# Variants of an antibody Fv against a DjlA domain protein

The target was a co-chaperone DjlA N-terminal domain-containing protein from Neisseriales.

Target sequence: MKTYLPNSPEAAASILSMFLLGNGDAYDDELDAFDRLRVYPLLGLTRKAFIEVFKTYCDNISDEADESGHIRLIDRERAERLFANVTDRKKRIVISALALDLCKADQQIQEGEMALLKHMLACWGLTLADIESEFVRP

Starting Fv, numbered sequentially along each chain: VH: QVQLVQSGAEVKKPGASVKVSCKAFGYNFDFYFIHWVRQAPGQGLEWVGWIIPTNGVTNYAQKFQGRVTMTRDTSISTAYMELSRLRSDDTAVYYCARILILTTALDIWGQGTMVTVSS VL: DIQMTQSPSSVSASVGDRVTIACRASESIENELNWYQQRPGKAPQLLIYAASRLQSGVPSRFSGSGSGTDFTLTINSLQPEDFATYYCQQSYGLFDTFGGGTKLEIK

The predicted pose of the binder on its target:
């Protein structure tokens, strides 16, 4: 698994790639929504650079296939390594808001993604209420 | 109370520059884009650009590319817009306004700063 | 750039009237349209976002509708404080753009 500089834009994009991959084949719509919501400049990336991180993430998880060739799309140990690579509280809050948006948009995978989101928040000492209070009320 | 408070009115000659400030109160400055919008006397609203406070990334309307610079100081929750090589048709009220990240609506506006450019 | 066309440019109406203001985008902006009210000498204020959602504190006599390219702002039973200029604004494209405004005047 490629490791980016701590708190880099690419470290954030790797976490979001994990949530996007959980959406299955629908992630192209989310990439377009990210343009409209100015997500790429918010992260400090171009769309092209984000997609390069996403492709790298997908390639790396293919290398984590088990003995039967099975690949886990969501894996606790992988996720915790990604979470540990972002330590800045402002970045953690932004990533959490984006991950929450992704979970709300995806009805098919929402249970697994919601559990992953709650785990991320627990690792970072945040709650869903913390995120919603920052971003639901103007 | 949530508000944006702008610097006072400015009178400038053509060719000069102006720098307008916008100080945020009562909310987390880092989680809102700051947009700049101007309004010439008797005219409509014109978008100038935006800045992201956390990383300083900007986006300017094509009309203003090369003449506008937007900056911020997060330690004092203040955004700035500087417009150079002023012309008489830059005479306008300049507003700052905020958008919560991941949303698209300008929910709180500053009071406006009148910039008058005359010889 | 996405062009926004408002109509009419002005309308004269009486307290109690129903007024409809139109806004048209040069290409589809889905529901990424906002409405602002500007009273004379004041900063604009957000009325409606995402085409039809009322901002907190906005009276229920205001409503928005539409999607794609055609949008309307409707004011039911006009009040004296509603005489102002109204702007639509798209936030779909790379650059935000505003409609030309509609001035609502007392008859």
């Amino acid at each position: 698994m490629k490791t980016y500089l701590p708190n880099s834009p690419e470290a954030a994009a790797s976490i979001l790639s994990m949530f996007l991959l959980g959406n299955g084949d629908a992630y192209d719509d989310e990439l377009d929504a990210f343009d409209r919501l100015r997500v790429y400049p918010l992260l400090g990336l171009t769309r092209k650079a984000f997609i390069e991180v996403f492709k790298t993430y997908c390639d790396n998880i293919s290398d984590e296939a088990d003995e039967s060739g099975h690949i886990r799309l969501i894996d606790r140990e992988r996720a915790e390594r990604l979470f540990a690579n972002v330590t800045d509280r402002k970045k953690r809050i932004v990533i959490s808001a984006l991950a929450l948006d992704l979970c709300k948009a995806d009805q098919q995978i929402q249970e697994g993604e919601m559990a992953l989101l709650k785990h991320m928040l627990a690792c970072w000492g945040l709650t869903l209420a913390d995120i919603e209070s920052e971003f639901v009320r103007p | 109370q949530v508000q944006l408070v702008q610097s006072g009115a400015e009178v400038k000659k053509p060719g000069a520059s102006v720098k307008v400030s916008c100080k945020a109160f009562g909310y987390n400055f880092d989680f809102y884009f700051i947009h700049w919008v101007r309004q010439a006397p008797g005219q409509g609203l014109e978008w100038v650009g935006w800045i992201i406070p956390t990383n300083g990334v900007t986006n300017y309307a094509q009309k203003f590319q090369g003449r506008v610079t937007m900056t911020r100081d997060t330690s004092i929750s203040t955004a700035y817009m500087e417009l150079s090589r002023l012309r008489s048709d830059d005479t306008a009220v300049y507003y700052c306004a905020r958008i919560l990240i991941l949303t698209t609506a300008l929910d709180i506006w500053g009071q406006g700063t009148m910039v008058t450019v005359s010889s | 750039d996405i062009q926004m066309t408002q109509s009419p440019s002005s309308v004269s109406a009486s307290v109690g009237d129903r007024v409809t203001i139109a806004c048209r985008a040069s290409e589809s902006i889905e529901n990424e349209l906002n409405w602002y009210q500007q009273r004379p000498g004041k900063a604009p204020q957000l009325l409606i976002y995402a085409a039809s959602r009322l901002q907190s504190g906005v009276p229920s006599r205001f409503s928005g509708s539409g999607s794609g390219t055609d949008f309307t702002l409707t004011i039911n039973s006009l009040q004296p404080e509603d005489f102002a200029t109204y702007y639509c604004q798209q936030s779909y494209g790379l650059f935000d753009t505003f409609g030309g405004g509609t001035k609502l005047e007392i008859k």

All structures, and every verdict on whether a change helped or hurt binding, were computed rather than measured.

## Round 1: light-chain Glu32 to Phe

Changing light-chain Glu32 to Phe made the modelled interaction much stronger, and this variant became the template. The glutamate, in CDR-L1, had made no steady contact, whereas the ring lay against target Arg36, a pairing that suits arginine's flat guanidinium group. Light-chain Glu30 also came to rest on Arg36, and light-chain Tyr49 on target Pro138, so the benefit may have extended beyond the ring itself.

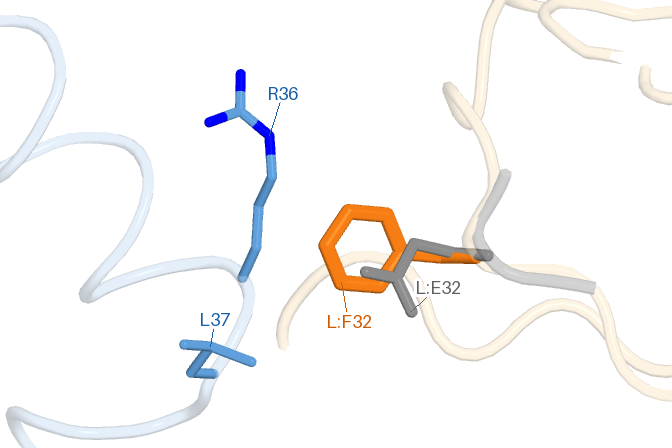
Light-chain Glu32 (gray) to Phe (orange), with target Arg36 and Leu37 in blue. These views use one predicted model apiece and draw its polar contacts as dashes; the description keeps to bonds found in a majority of the models.

## Round 2: heavy-chain Trp50 to Gln

Heavy-chain Trp50 to Gln was far inferior by the score and was dropped. The CDR-H2 indole had covered target Arg38 and Pro41, and with glutamine the complex could not be modelled confidently. A flexible amide was probably a poor substitute for that broad surface.

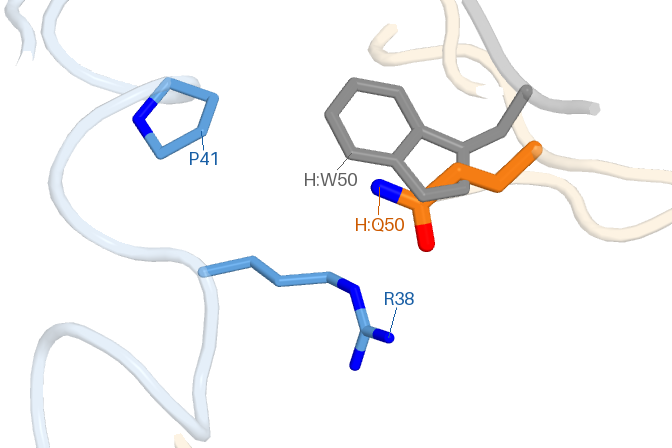
Heavy-chain Trp50 to Gln, beside target Arg38 and Pro41.

## Round 3: heavy-chain Asn55 to Trp

With heavy-chain Asn55 changed to Trp, the Fv was expected to be a weaker binder, so the template stood. The CDR-H2 asparagine had hydrogen-bonded to the backbone of target Pro41 and Leu42. Tryptophan bonded to the Leu42 and Leu43 backbone instead and spread over target Pro9, Leu43, Gly44 and Lys91, while heavy-chain Ile52 lost its packing against Pro41. The added surface apparently did not repay the disturbance around Pro41.

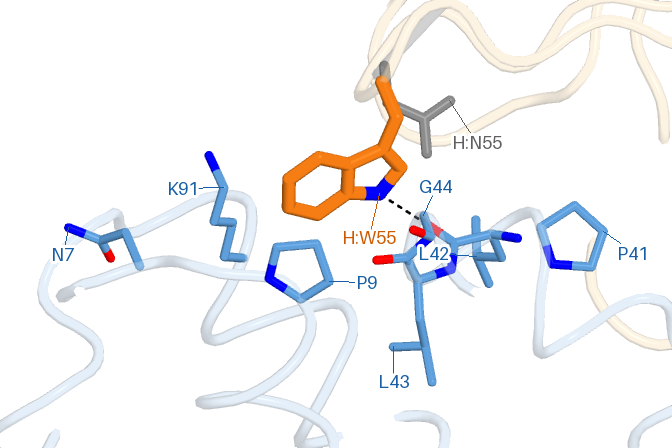
Heavy-chain Asn55 to Trp, with target Pro9, Lys91 and the stretch from Pro41 through Gly44.

## Round 4: heavy-chain Leu102 to Ile

The modelled interaction became much weaker when heavy-chain Leu102 went to Ile, and leucine was kept. In the template this CDR-H3 residue sat against Ala97 and Leu98 on a target helix; the variant had no reliable binding geometry. Since the isomers are similarly hydrophobic, branching at the beta carbon was the likely difficulty.

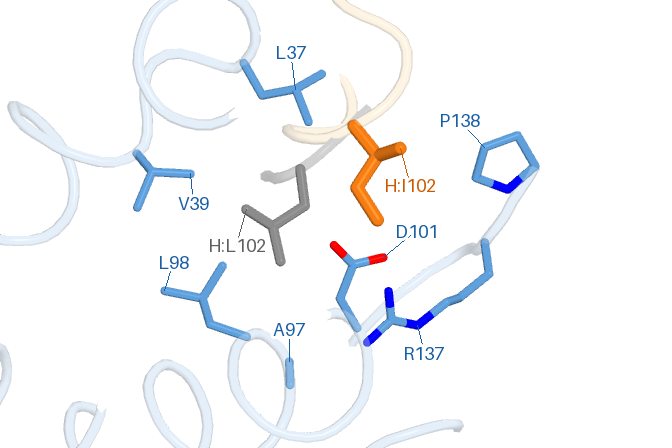
Heavy-chain Leu102 to Ile, among target Leu37, Val39, Ala97, Leu98 and Asp101.

## Round 5: light-chain Leu94 to Asp

Light-chain Leu94 to Asp gave a much weaker predicted binder and was discarded. The CDR-L3 leucine had leaned on target Arg38. Aspartate might have paired with that arginine, but no trustworthy arrangement emerged, suggesting that nonpolar cover served better here than another charge.

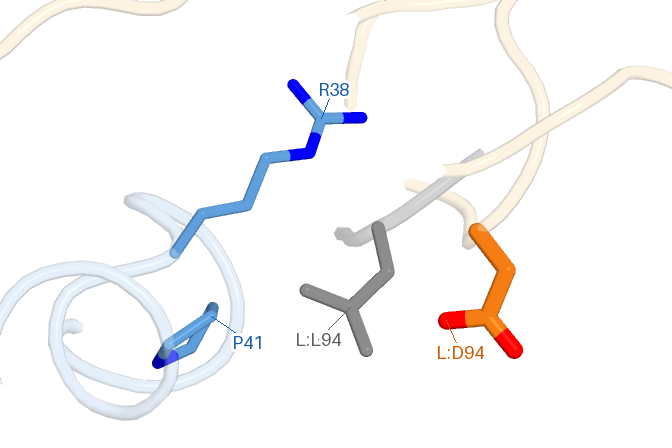
Light-chain Leu94 to Asp, near target Arg38 and Pro41.

## Round 6: heavy-chain Phe33 to Trp

By the score, heavy-chain Phe33 to Trp was greatly inferior, leaving the template as it was. This CDR-H1 ring had also packed against target Arg38. The variant could not be placed with confidence, perhaps because the larger indole did not fit among the side chains surrounding the arginine.

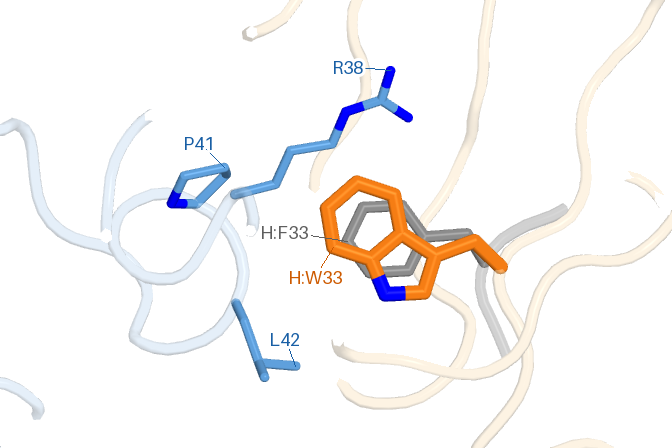
Heavy-chain Phe33 to Trp, with target Arg38 and Pro41.

## Round 7: heavy-chain Asp30 to Arg

Changing heavy-chain Asp30 to Arg sharply weakened the modelled interaction, and the change was not retained. The CDR-H1 aspartate had lain against target Lys90 and formed a salt bridge with it. Arginine left the binding mode uncertain, plausibly because attraction had become repulsion.

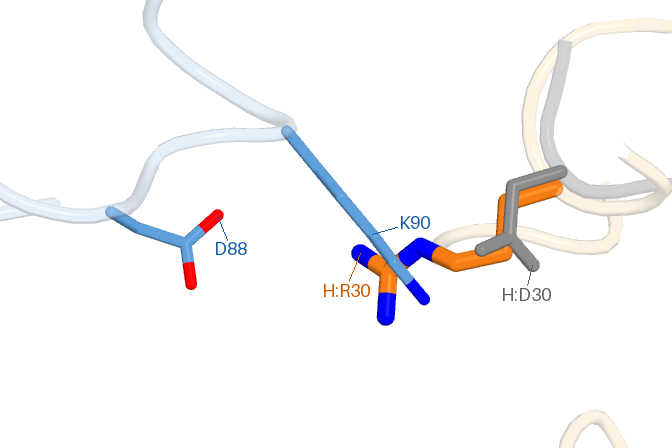
Heavy-chain Asp30 to Arg, overlaid on the template's pose, with target Asp88 and Lys90.

## Round 8: heavy-chain Asn55 to Asp

Heavy-chain Asn55 to Asp was expected to bind far more weakly, so asparagine stayed. Despite the similar shape, no dependable model of the complex was obtained. A carboxylate lacks the amide's hydrogen-bond donor and presumably could not maintain the bonds to the backbone of target Pro41 and Leu42.

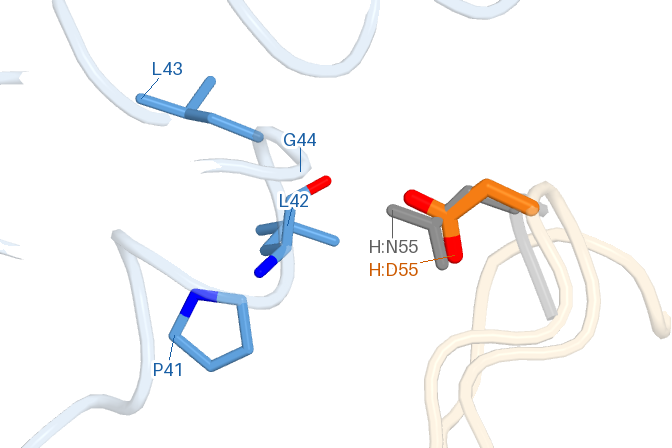
Heavy-chain Asn55 to Asp, superimposed on the template's pose, beside target Pro41 through Gly44.

## Round 9: light-chain Gly93 to Val

Light-chain Gly93 to Val proved far inferior by the score and was set aside. The CDR-L3 glycine had hydrogen-bonded to target Arg38 through its own backbone, and the valine variant found no convincing placement. The loop may have needed glycine's small size or conformational freedom to present that bond.

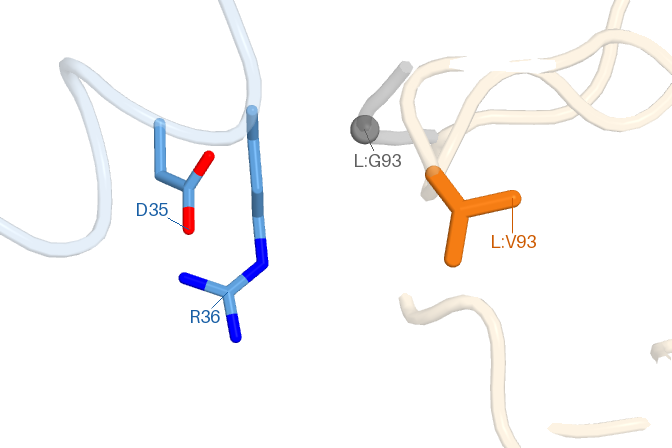
Light-chain Gly93 to Val, next to target Asp35 and Arg36.

## Round 10: heavy-chain Asp30 to Gln

A much weaker modelled interaction followed from heavy-chain Asp30 to Gln, and the template was unchanged. Glutamine could not reproduce the salt bridge to target Lys90, and the geometry was again uncertain. Taken with the arginine result, this suggested that losing the acid was costly even without charge reversal.

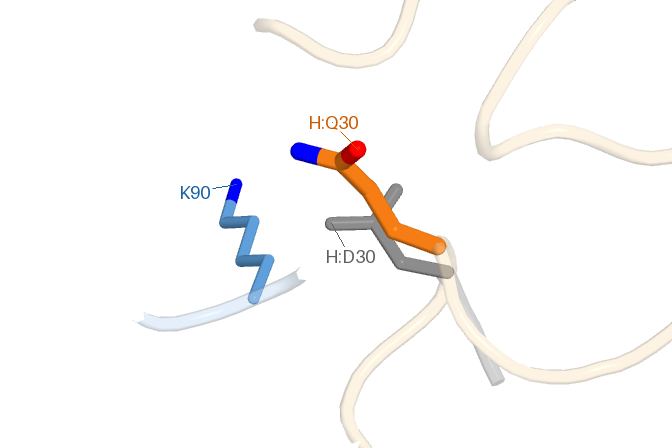
Heavy-chain Asp30 to Gln, with target Lys90.

## Round 11: heavy-chain Leu102 to Gly

Trimming heavy-chain Leu102 to Gly produced a far weaker predicted binder, which went no further. It removed the side chain that had met target Ala97 and Leu98, and no well-defined complex remained. Lost hydrophobic packing was the simplest reading, although a looser loop could have contributed.

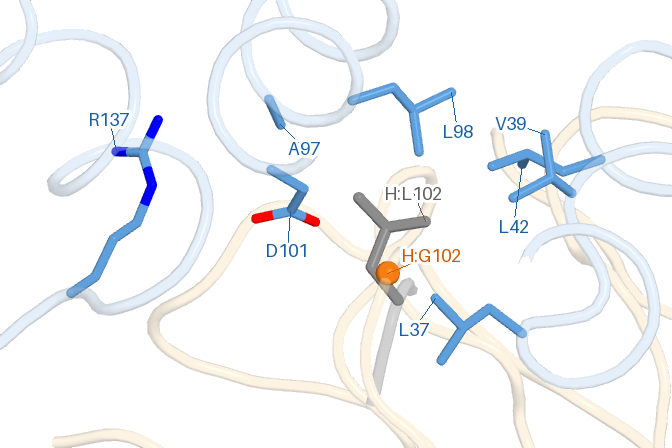
Heavy-chain Leu102 to Gly, among target Leu37, Val39, Leu42, Ala97 and Leu98.

## Round 12: heavy-chain Ala105 to Trp

Heavy-chain Ala105 to Trp was superior by the score and joined light-chain Phe32 in the template. Neither side chain at this CDR-H3 position touched the target consistently in this comparison, so the contacts did not explain the gain.

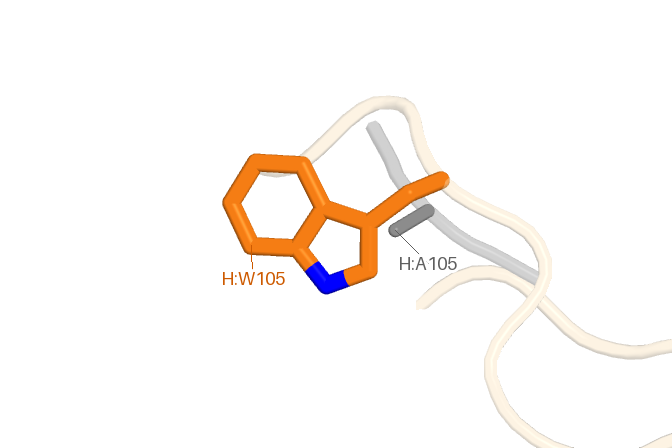
Heavy-chain Ala105 to Trp, with no target residue near enough to be drawn.

## Round 13: heavy-chain Thr54 to Leu

The modelled interaction grew stronger with heavy-chain Thr54 to Leu, and the change was carried forward. Threonine had made no lasting contact from this CDR-H2 position, but leucine reached target Lys90, and heavy-chain Phe31 now packed there too. The lysine's long aliphatic stem probably offered a surface for these nonpolar side chains.

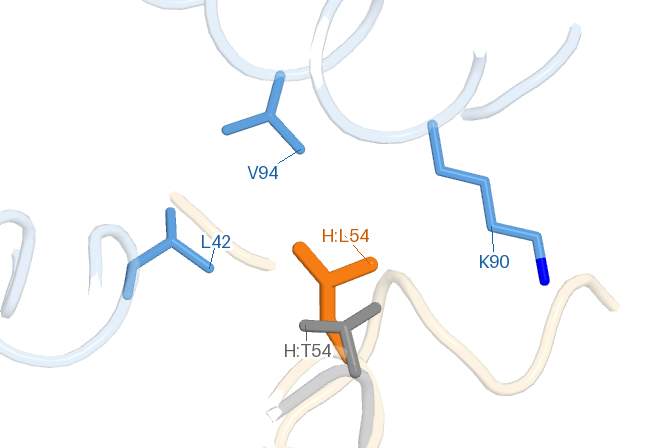
Heavy-chain Thr54 to Leu, with target Leu42, Lys90 and Val94.

## Round 14: heavy-chain Asn55 to Pro

Against the updated template, heavy-chain Asn55 to Pro was far inferior by the score and was rejected. Proline rested on target Leu42 but, having no donor, made none of asparagine's backbone hydrogen bonds. Heavy-chain Ile52 lost target Pro41, and heavy-chain Leu102 traded target Ala97 for Leu37 and Asp101, hinting at a wider shift.

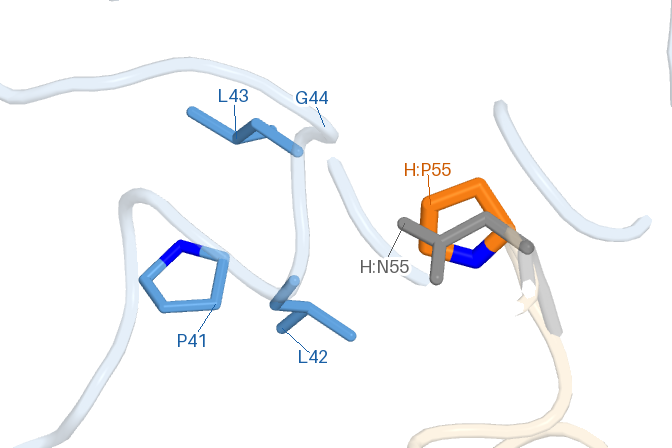
Heavy-chain Asn55 to Pro, alongside target Pro41 through Gly44.

## Round 15: heavy-chain Asn55 to Asp

Repeated on the template carrying heavy-chain Leu54 and Trp105, heavy-chain Asn55 to Asp again gave a weaker predicted binder and was dropped. The penalty was smaller than in round 8. Aspartate only grazed target Pro41, Leu42 and Gly44, without the backbone hydrogen bonds, consistent with the need for a donor.

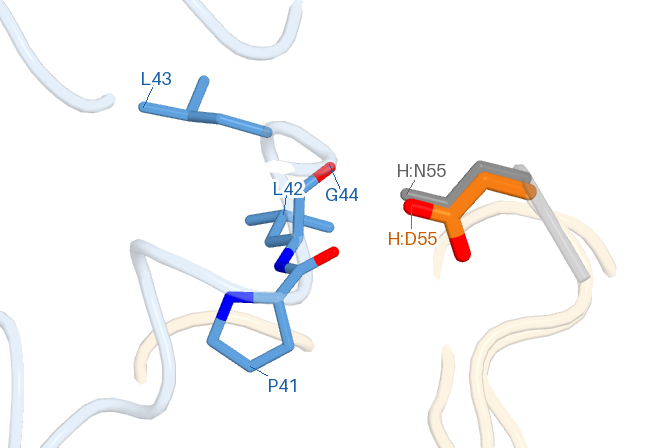
Heavy-chain Asn55 to Asp, with target Pro41, Leu42, Leu43 and Gly44.

## Round 16: heavy-chain Leu102 to Gly

On the same template, heavy-chain Leu102 to Gly weakened the modelled interaction, though less severely than in round 11, and leucine remained. Packing against target Ala97 and Leu98 gave way to a glancing contact with target Leu37. The intervening changes may have cushioned the loss.

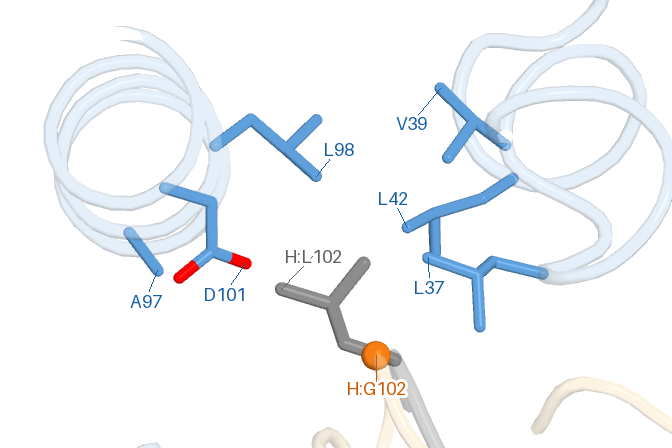
Heavy-chain Leu102 to Gly, near target Leu37, Ala97, Leu98 and Asp101.

## Round 17: heavy-chain Asn55 to Val

Heavy-chain Asn55 to Val was inferior by the score and was not adopted. Valine merely brushed target Pro41 and Leu42, and heavy-chain Asn28 lost its hydrogen bond to target Glu134. Together, the variants at position 55 pointed to a compact hydrogen-bond donor: the Asp, Pro and Val side chains could not donate, while bulky Trp bonded in a shifted register.

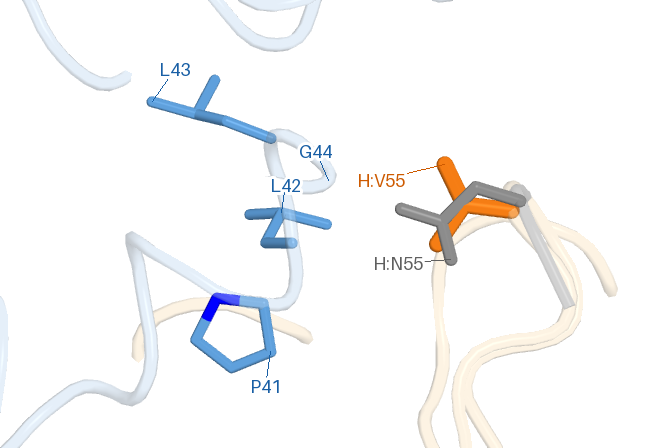
Heavy-chain Asn55 to Val, beside target Pro41 through Gly44.

## The resulting design

The best design combined light-chain Glu32 to Phe with heavy-chain Ala105 to Trp and Thr54 to Leu. It was expected to be a much stronger binder than the starting Fv, and its interface was modelled with confidence. In this model heavy-chain Trp105 did pack against target Pro138, a contact not seen steadily in round 12.

Final sequence: VH: QVQLVQSGAEVKKPGASVKVSCKAFGYNFDFYFIHWVRQAPGQGLEWVGWIIPLNGVTNYAQKFQGRVTMTRDTSISTAYMELSRLRSDDTAVYYCARILILTTWLDIWGQGTMVTVSS VL: DIQMTQSPSSVSASVGDRVTIACRASESIENFLNWYQQRPGKAPQLLIYAASRLQSGVPSRFSGSGSGTDFTLTINSLQPEDFATYYCQQSYGLFDTFGGGTKLEIK

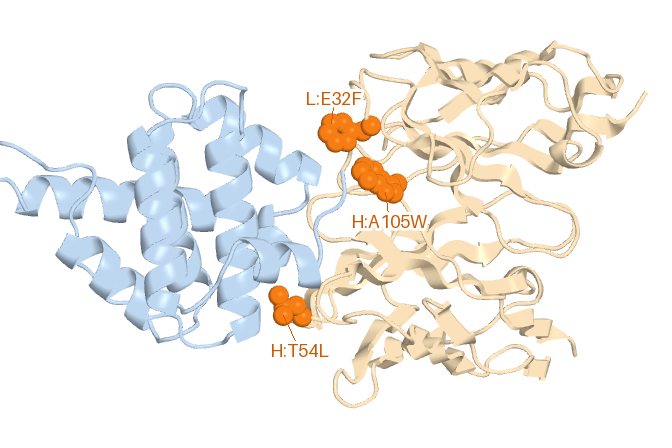
The whole final complex, with the target pale blue, the binder pale orange and the side chains that differ from the start as orange spheres.

## What the target wanted from a binder

The predictions favored a closely fitted enclosure for target Arg38: packing from heavy-chain Phe33 and Trp50, backbone hydrogen bonds from light-chain Ser91 and Gly93, and a salt bridge from light-chain Asp96. Target Arg36 and Lys90 were each best served by an acid together with a nonpolar surface, supplied by light-chain Glu30 and Phe32 for the arginine and by heavy-chain Asp30, Phe31 and Leu54 for the lysine.

The target's hydrophobic surface, including Leu42, Ile93, Val94 and Phe135, was met by heavy-chain Phe31, Ile52, Leu100 and Ile101, although these positions were never varied. Among the residues compared, the models preferred leucine at heavy-chain 102, against target Ala97 and Leu98, and asparagine at heavy-chain 55, against the backbone of target Pro41 and Leu42.

The predictions disfavored removing the acid facing Lys90, putting polar residues in place of the packing around Arg38, or enlarging heavy-chain Phe33 or light-chain Gly93. Even conservative changes at established contacts were costly. Every predicted gain came from placing a larger hydrophobic side chain at a position that had lacked a steady contact.